Mutating a nanobody against a Bradyrhizobium DUF1330 domain-containing protein

A helical methionine stands out at this site on the DUF1330 domain-containing protein from Bradyrhizobium, offering a flexible, greasy side chain near charged residues and loops rich in threonine and proline.

Target sequence: MKTRYSVTLAMLAGFGLGAIAVQGLNAQATPPVYQVVEIEPSDMETYLKDYVPKAQAAIKSAGGKFLAAGGKTTTIEGEPPKPRIVIQQWDSVEKIKAYRDSAAFKELLPLRNKLAKFRSFAVEGLPQ

Starting nanobody: QVQLVESGGGSVQPGESLRLSCQASGRIVDFSYMAWYRQAPGKQRELVARISYDGYKIYGDSAWGRFTISRDNTRNTVYLQMTSLNVEDTAVYYCNGILENWREPGEFPIYWGRGTQVTVSS

Predicted complex (target, then binder):
């Protein structure tokens, strides 16, 4: 992992340019990742009222961006999806794992496990 | 204001079938989730079946294998086809509807019907 500003690059830093990692060099896109979450709540009302607001706040604070959350689905082919679908954009899988290791997630885990079954996975996006 | 109105309840003999209907009135027709619950005298209300807008179905233990939930989004209606009814199915059956992506984030309006009685007795 390399910071976008450091250049340590150093390559020959002895010149006035040596310290400049040129911010523009970090313009090459690191692809985002998209987490798809399939949710089957056992108690839909309690899940929506008690879990969702807390989870959304924690995920946003951790850097997740919601692209879809419980929107109406239309099946184009095959079986209908699970009752509630969430799609989130993250900077990386590592950020997702950091959220899953966080105190905020662990605090929510008992409620999460009580109220719903989850299946989720991340897929790498195209370069932006 | 949205109202949910159940119909199709009644008295039947064991082994017979009934079809319950619940129609939403008012402007909101796109419930994210619709469900049937029931409550027998002296018991807690329990989920019978739930169906998502797109048709994903979940059944409670008491309904599995005997009851079928379906919905017609063009008529804003949810159905419960009950077969092989027995005395333990005697209850008030309630229609339920939940909206998601309501105009105010974090709000999930929930609507209940007044219920329809199903009585199974010989």
């Amino acid at each position: 992992m390399k910071t976008r500003y450091s250049v340590t690059l150093a390559m020959l830093a002895g010149f006035g340019l040596g310290a400049i990692a040129v911010q523009g060099l970090n313009a090459q896109a690191t692809p985002p990742v998209y987490q798809v979450v399939e949710i089957e709540p056992s108690d839909m009302e309690t899940y929506l009222k008690d879990y969702v607001p807390k989870a959304q706040a924690a995920i946003k604070s951790a850097g997740g961006k919601f692209l879809a959350a419980g929107g109406k689905t239309t099946t184009i082919e095959g079986e209908p999806p699970k009752p509630r679908i969430v799609i989130q954009q993250w900077d990386s899988v590592e950020k997702i794992k950091a959220y899953r290791d966080s105190a905020a997630f662990k605090e929510l885990l008992p409620l999460r496990n009580k109220l719903a079954k989850f299946r989720s996975f991340a897929v790498e996006g195209l370069p932006q | 204001q949205v109202q949910l109105v159940e119909s199709g309840g009644g008295s039947v003999q064991p082994g017979e079938s009934l079809r319950l209907s619940c129609q939403a009135s008012g402007r909101i027709v796109d419930f994210s989730y619709m469900a049937w619950y029931r409550q027998a005298p002296g018991k807690q209300r329990e989920l019978v079946a739930r169906i998502s807008y797109d048709g994903y179905k979940i059944y409670g233990d008491s309904a599995w294998g005997r009851f079928t939930i379906s919905r017609d989004n063009t008529r804003n209606t949810v159905y419960l086809q009950m077969t092989s009814l027995n005395v333990e199915d005697t209850a008030v059956y309630y229609c339920n509807g939940i909206l998601e992506n309501w105009r105010e984030p974090g709000e999930f309006p929930i609507y209940w019907g007044r219920g329809t009685q199903v009585t199974v007795s010989s």

All structures and effects on binding here are a model's plausible guesses, computed rather than measured. Numbering runs sequentially along each chain, without an antibody scheme.

That methionine, target M44, initially touches the nanobody's Y33, R50 and I98, from CDR1, CDR2 and CDR3 respectively. Mutations are always in the nanobody, and each variant is compared with the parent sequence, meaning the best design so far.

1. D54S/E100I/R103L is predicted to be deleterious. In CDR2, D54 hydrogen-bonds to target T73 and T75, whereas serine reaches only T73. In CDR3, isoleucine cannot reproduce E100's salt bridge to target R84, and position 103 has no lasting contact either way. Either polar loss could be responsible.

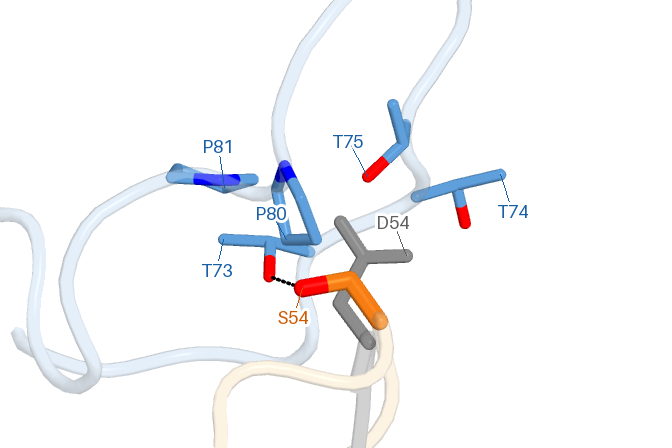
D54S beside target T73, T75 and P80, with the old side chain gray, the new one orange and target residues blue. Only one of the repeated predictions is pictured each time, with dashes for its possible hydrogen bonds; the description keeps to bonds found in a majority of the models.

2. For R50F/D54Y, the predicted effect is negative. Phenylalanine keeps the contact with target M44 and adds P83. Tyrosine hydrogen-bonds to target T74 but gives up aspartate's bonds to T73 and T75, so the added aromatic surface may be poor compensation.

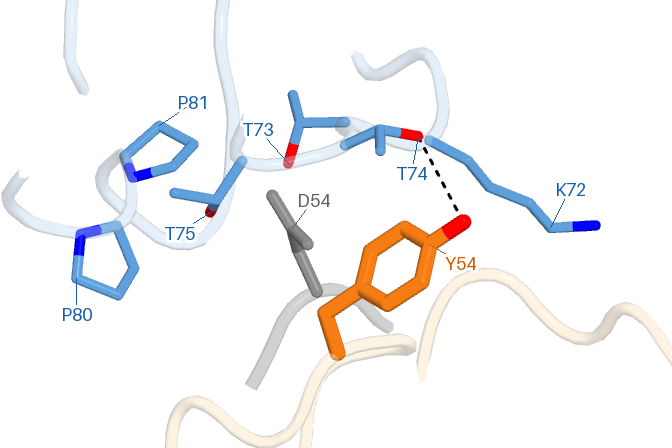
D54Y against the target loop from K72 to T75.

3. Y33F/S52Y/F108L is expected to be a much weaker binder. In the parent sequence, Y33 rests against target M44 and P83, S52 against P83, and F108 against L48. The variant cannot be placed reliably, so crowding by the larger residue at 52 is only a guess.

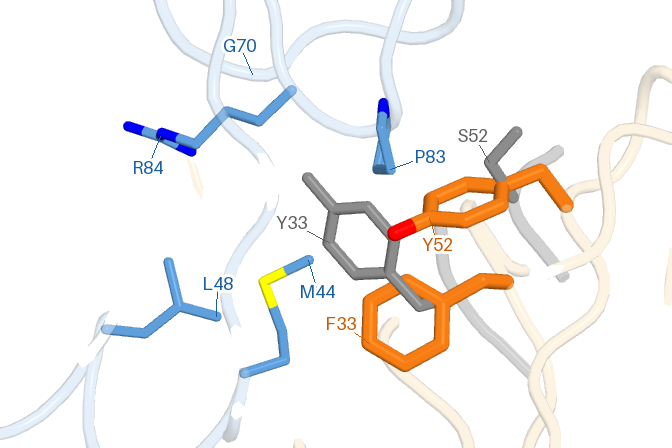
Y33F and S52Y near target M44, P83 and R84.

4. Y33V/D54E/E100Q is predicted to be strongly deleterious. Valine touches target M44 but no longer P83. E54 retains bonding to target T75 but not T73, and Q100 replaces the salt bridge to target R84 with a hydrogen bond. New contacts, including Q100's bond to the target P83 backbone, apparently cannot offset these losses.

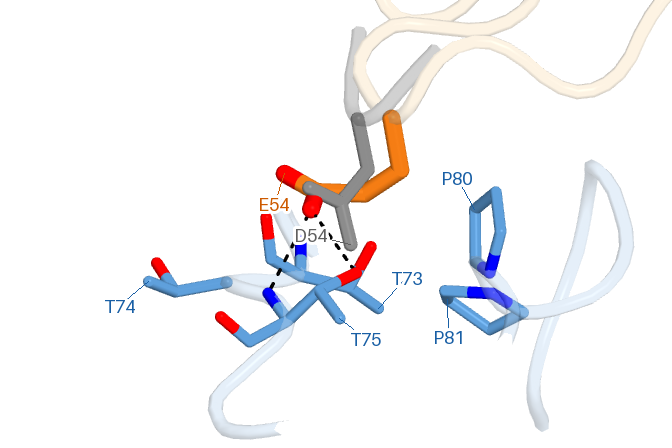
D54E alongside target T73, T75, P80 and P81.

5. Y33E/R50G/Y53L/D54E has a large negative predicted effect. No dependable binding geometry emerges. The mutations replace Y33 and R50, which cover target M44, and Y53, which leans on target K72, while lengthening D54. A carboxylate beside the methionine is plausibly costly, though its share is unknown.

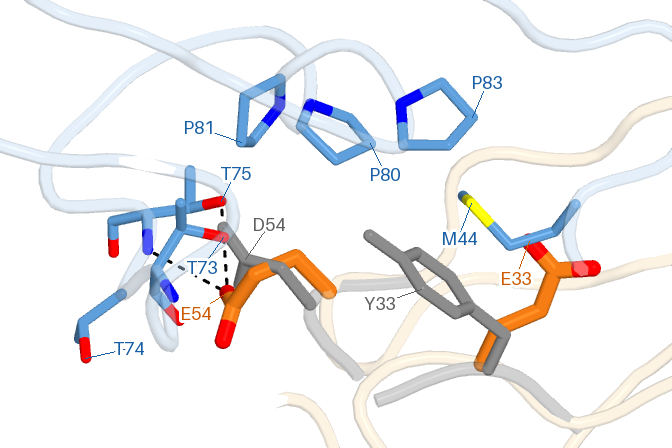
D54E and Y33E with target M44, T73, T75 and P83.

6. With Y53L/I98L/E100D/F108A, much weaker binding is expected. The original side chains meet target K72, M44, R84 and L48, respectively. Aspartate shortens the reach toward R84 and alanine removes a hydrophobic ring, but the modelled complex is too uncertain to confirm either explanation.

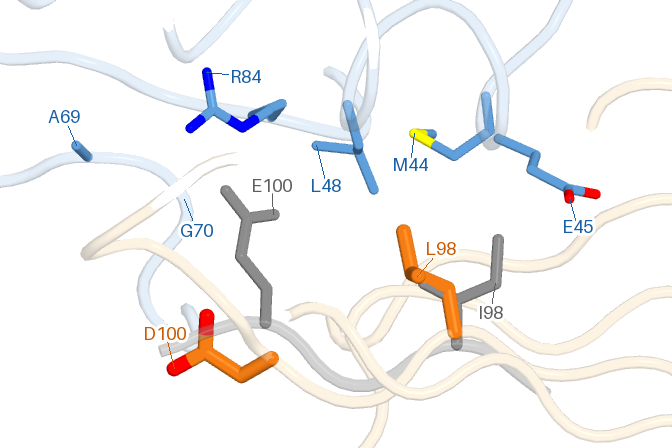
E100D and I98L, overlaid on the parent pose, near target M44, L48 and R84.

7. The predicted effect of G55R/Y56F/E100M is negative. Without its hydroxyl, CDR2 residue 56 still lies along target P80, K82 and P83 but loses its hydrogen bonds to E40 and K82. M100 touches target L48 instead of pairing with R84, while residue 55 still only grazes target P80. The lost polar interactions are the likeliest cause.

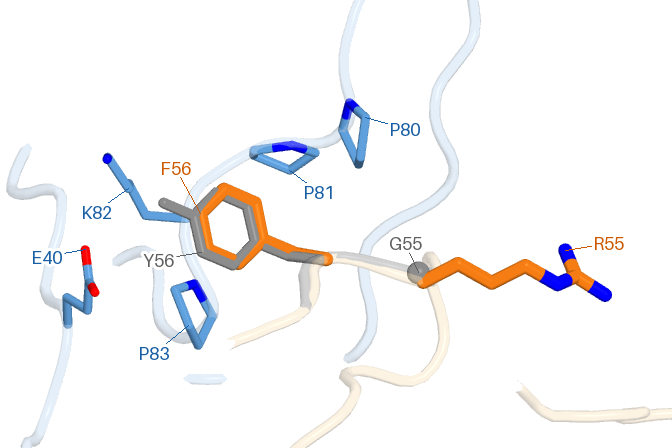
Y56F and G55R beside target E40, P80 and K82.

8. G55F/Y56M is predicted to be highly deleterious. Methionine lacks both the ring that lies on target P80 to P83 and the hydroxyl that bonds to E40 and K82. Replacing glycine may also strain the CDR2 turn, although there is no trustworthy pose to inspect.

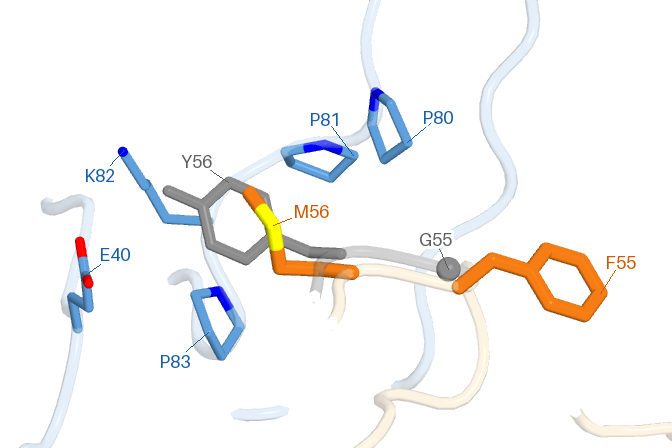
Y56M and G55F with target E40 and P80 to P83.

9. I58T/P109E is predicted to be beneficial and becomes the parent sequence. In CDR2, I58 merely rests against target E40, whereas threonine hydrogen-bonds to it. Nanobody R50 also gains a bond to the target P41 backbone. CDR3 position 109 has no persistent contact before or after, so matching a hydroxyl to a carboxylate is the more obvious explanation, though it is not tested alone.

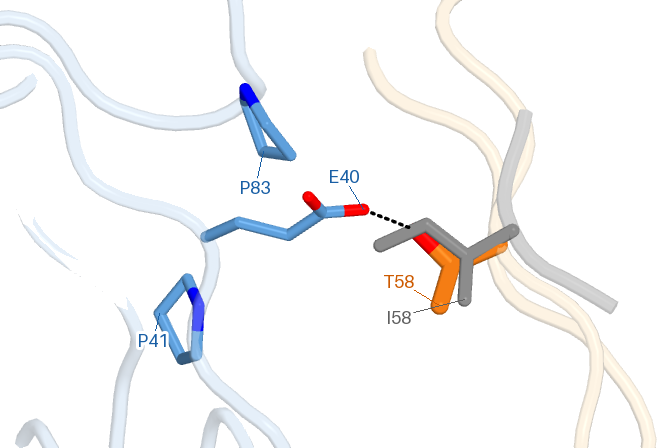
I58T next to target E40, P41 and P83.

10. S32N/P105Y/F108Y is expected to be a stronger binder, and all three mutations carry forward. Unlike serine, N32 in CDR1 bonds to the target G70 backbone and contacts K72. In CDR3, P105 only brushes target Q56, while tyrosine hydrogen-bonds to it and reaches F66. Y108 keeps the packing against target L48 and K49. The gain probably comes from engaging previously underused positions, despite the loss of nanobody D30's salt bridge to target K72.

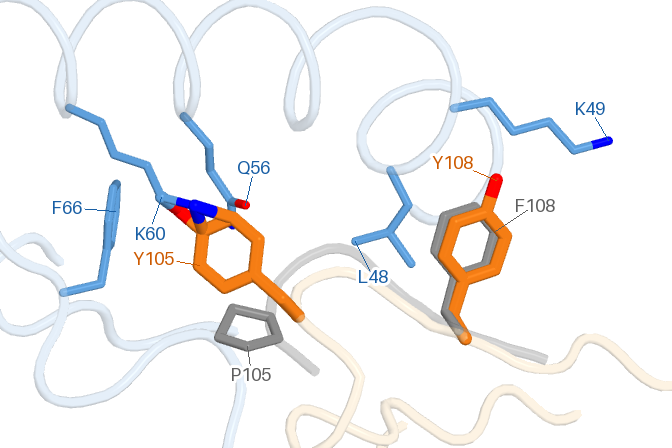
P105Y and F108Y with target L48, K49, Q56 and F66.

11. For N32R/S52T/Y56W/Y105W, the predicted effect is strongly negative. R32 keeps the bond to target G70 but leaves K72, and T52 stays against target P83. The tryptophans forfeit the tyrosines' hydrogen bonds, to target E40 and K82 from position 56 and to Q56 from 105. Bigger rings seem a poor substitute for those hydroxyls.

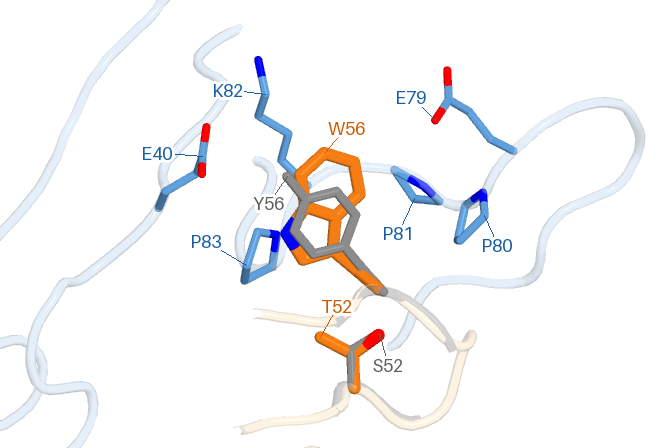
Y56W and S52T near target E40, K82 and P83, with the parent overlaid on the new pose.

12. D54L/I98H/W102H is expected to bind far more weakly. Leucine cannot supply D54's hydrogen bonds to the target threonines, and histidine brings polarity where I98 meets target M44 and E45. Nanobody W102 has no stable contact in this parent. With the variant's placement unresolved, these explanations remain inferences.

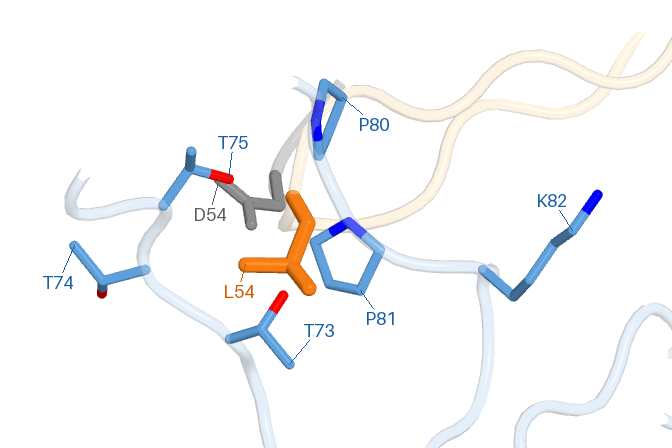
D54L, superimposed on the parent pose, beside target T73, T74 and T75.

13. Y56W/Y105K/Y108D/I110F is predicted to be deleterious. W56 again lacks the bonds to target E40 and K82, K105 lets go of target Q56 and F66, and D108 hardly reaches target L48. F110 in CDR3 spreads across target E45, L48 and K49, perhaps partly replacing the ring lost at 108.

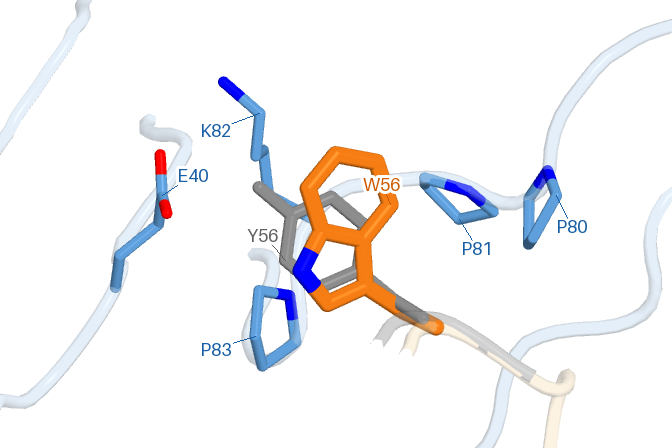
Y56W against target E40 and P80 to P83.

14. A large negative effect is predicted for Y33H/R50L/I110L. H33 and L50 both touch target M44 and P83, and L110 stays on target E45. Leucine cannot make R50's bond to the target P41 backbone, but the otherwise similar contacts do not fully explain so large a drop.

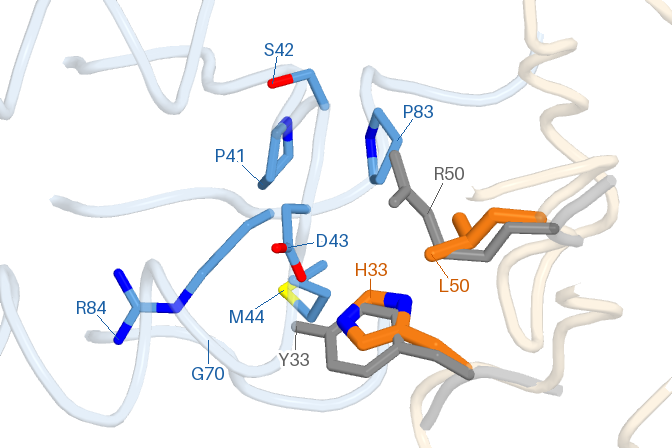
R50L and Y33H around target P41, M44 and P83.

15. F31H/Y33V/Y105N is expected to be a far weaker binder. Residue 31 remains marginal at target K72, valine scarcely reaches target M44 and P83, and N105 leaves target Q56 and F66, only skimming V7 and L9. The nanobody shifts, and its N32 loses hold of target G70 and K72, suggesting that one or both tyrosines help set the orientation.

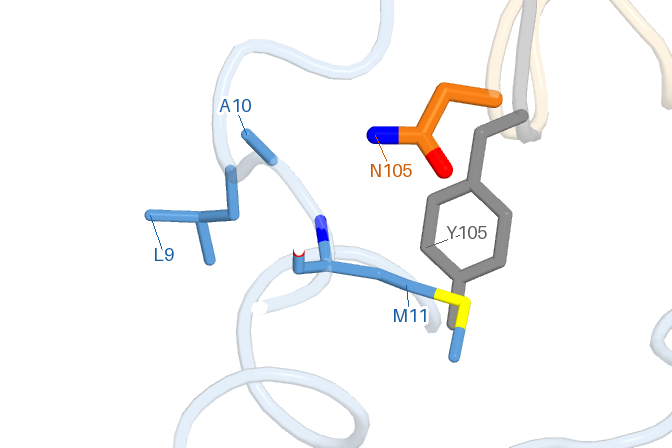
Y105N near target L9, A10 and M11, with the parent overlaid on the new pose.

16. D30E/G106P/Y108F/I110V has a positive predicted effect and becomes the parent sequence. In CDR3, proline settles against target V52 and Q56, where glycine makes no lasting contact. E30, F108 and V110 preserve the contacts with target K72, L48 and K49, and E45, respectively. Added packing and a stiffer loop are plausible reasons, although proline's contribution is not isolated.

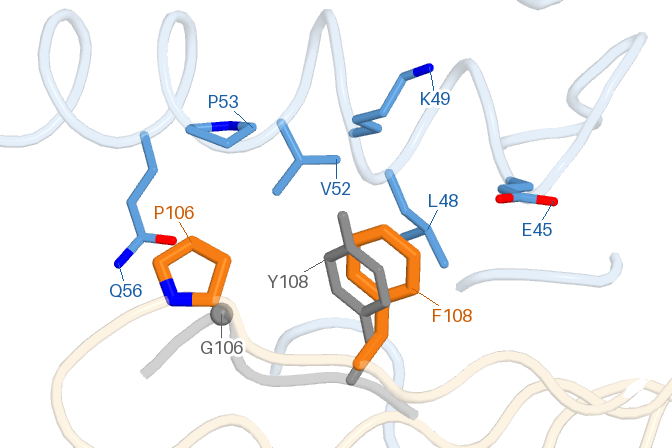
Y108F and G106P along target L48, K49, V52 and Q56.

17. F31L/Y33L is predicted to be severely deleterious. L31 loses a glancing contact with target K72, while L33 keeps target M44 but loses P83. Nanobody R50 also comes off target M44. This suggests that hydrophobicity alone is insufficient at 33, though F31 could matter for the shape of CDR1.

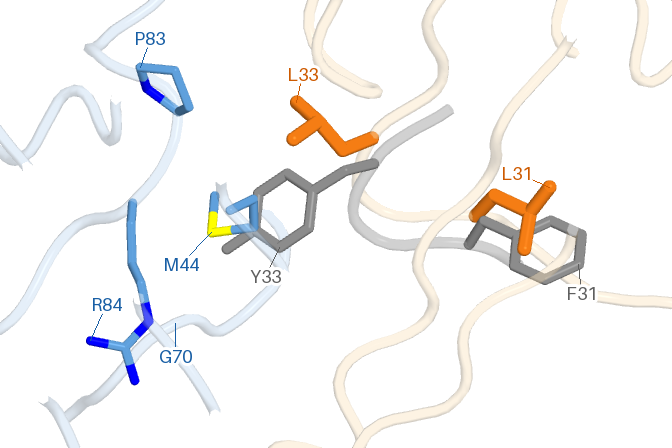
Y33L and F31L near target M44, G70 and P83.

The best design overall is variant 16: QVQLVESGGGSVQPGESLRLSCQASGRIVEFNYMAWYRQAPGKQRELVARISYDGYKTYGDSAWGRFTISRDNTRNTVYLQMTSLNVEDTAVYYCNGILENWREYPEFEVYWGRGTQVTVSS

It carries D30E/S32N/I58T/P105Y/G106P/P109E/I110V, with position 108 back to phenylalanine. Its interface is modelled with confidence, and it is expected to be a much stronger binder than the starting nanobody.

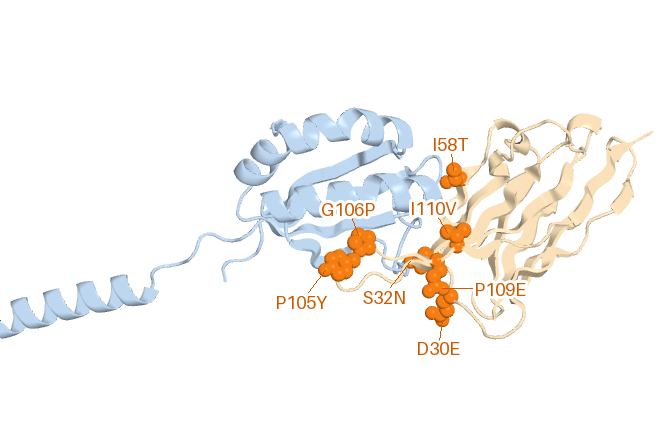
The whole final complex, with the target pale blue, the nanobody pale orange and side chains that differ from the start as orange spheres.

Since the mutations always come in groups, the preferences at each position are inferred. The predictions favor keeping a core of nanobody Y33 across target M44 and P83, with R50 and I98 also on the methionine. Around it they favor well-matched polar groups: D54 for target T73 and T75, Y56 for target E40 and K82, and E100 for target R84.

Predicted gains accompany a small hydroxyl at 58 for target E40, an amide at 32 for the target G70 backbone, and proline at 106 against the target helix, with an aromatic ring retained at 108 over target L48 and K49. Tyrosine at 105 is less certain, because in the final model it is nanobody W102 that covers target Q56 and F66. The predictions disfavor replacing Y33 or Y56, even with other aromatics, resizing D54, and trading hydrogen bonds or the salt bridge to target R84 for hydrophobic bulk.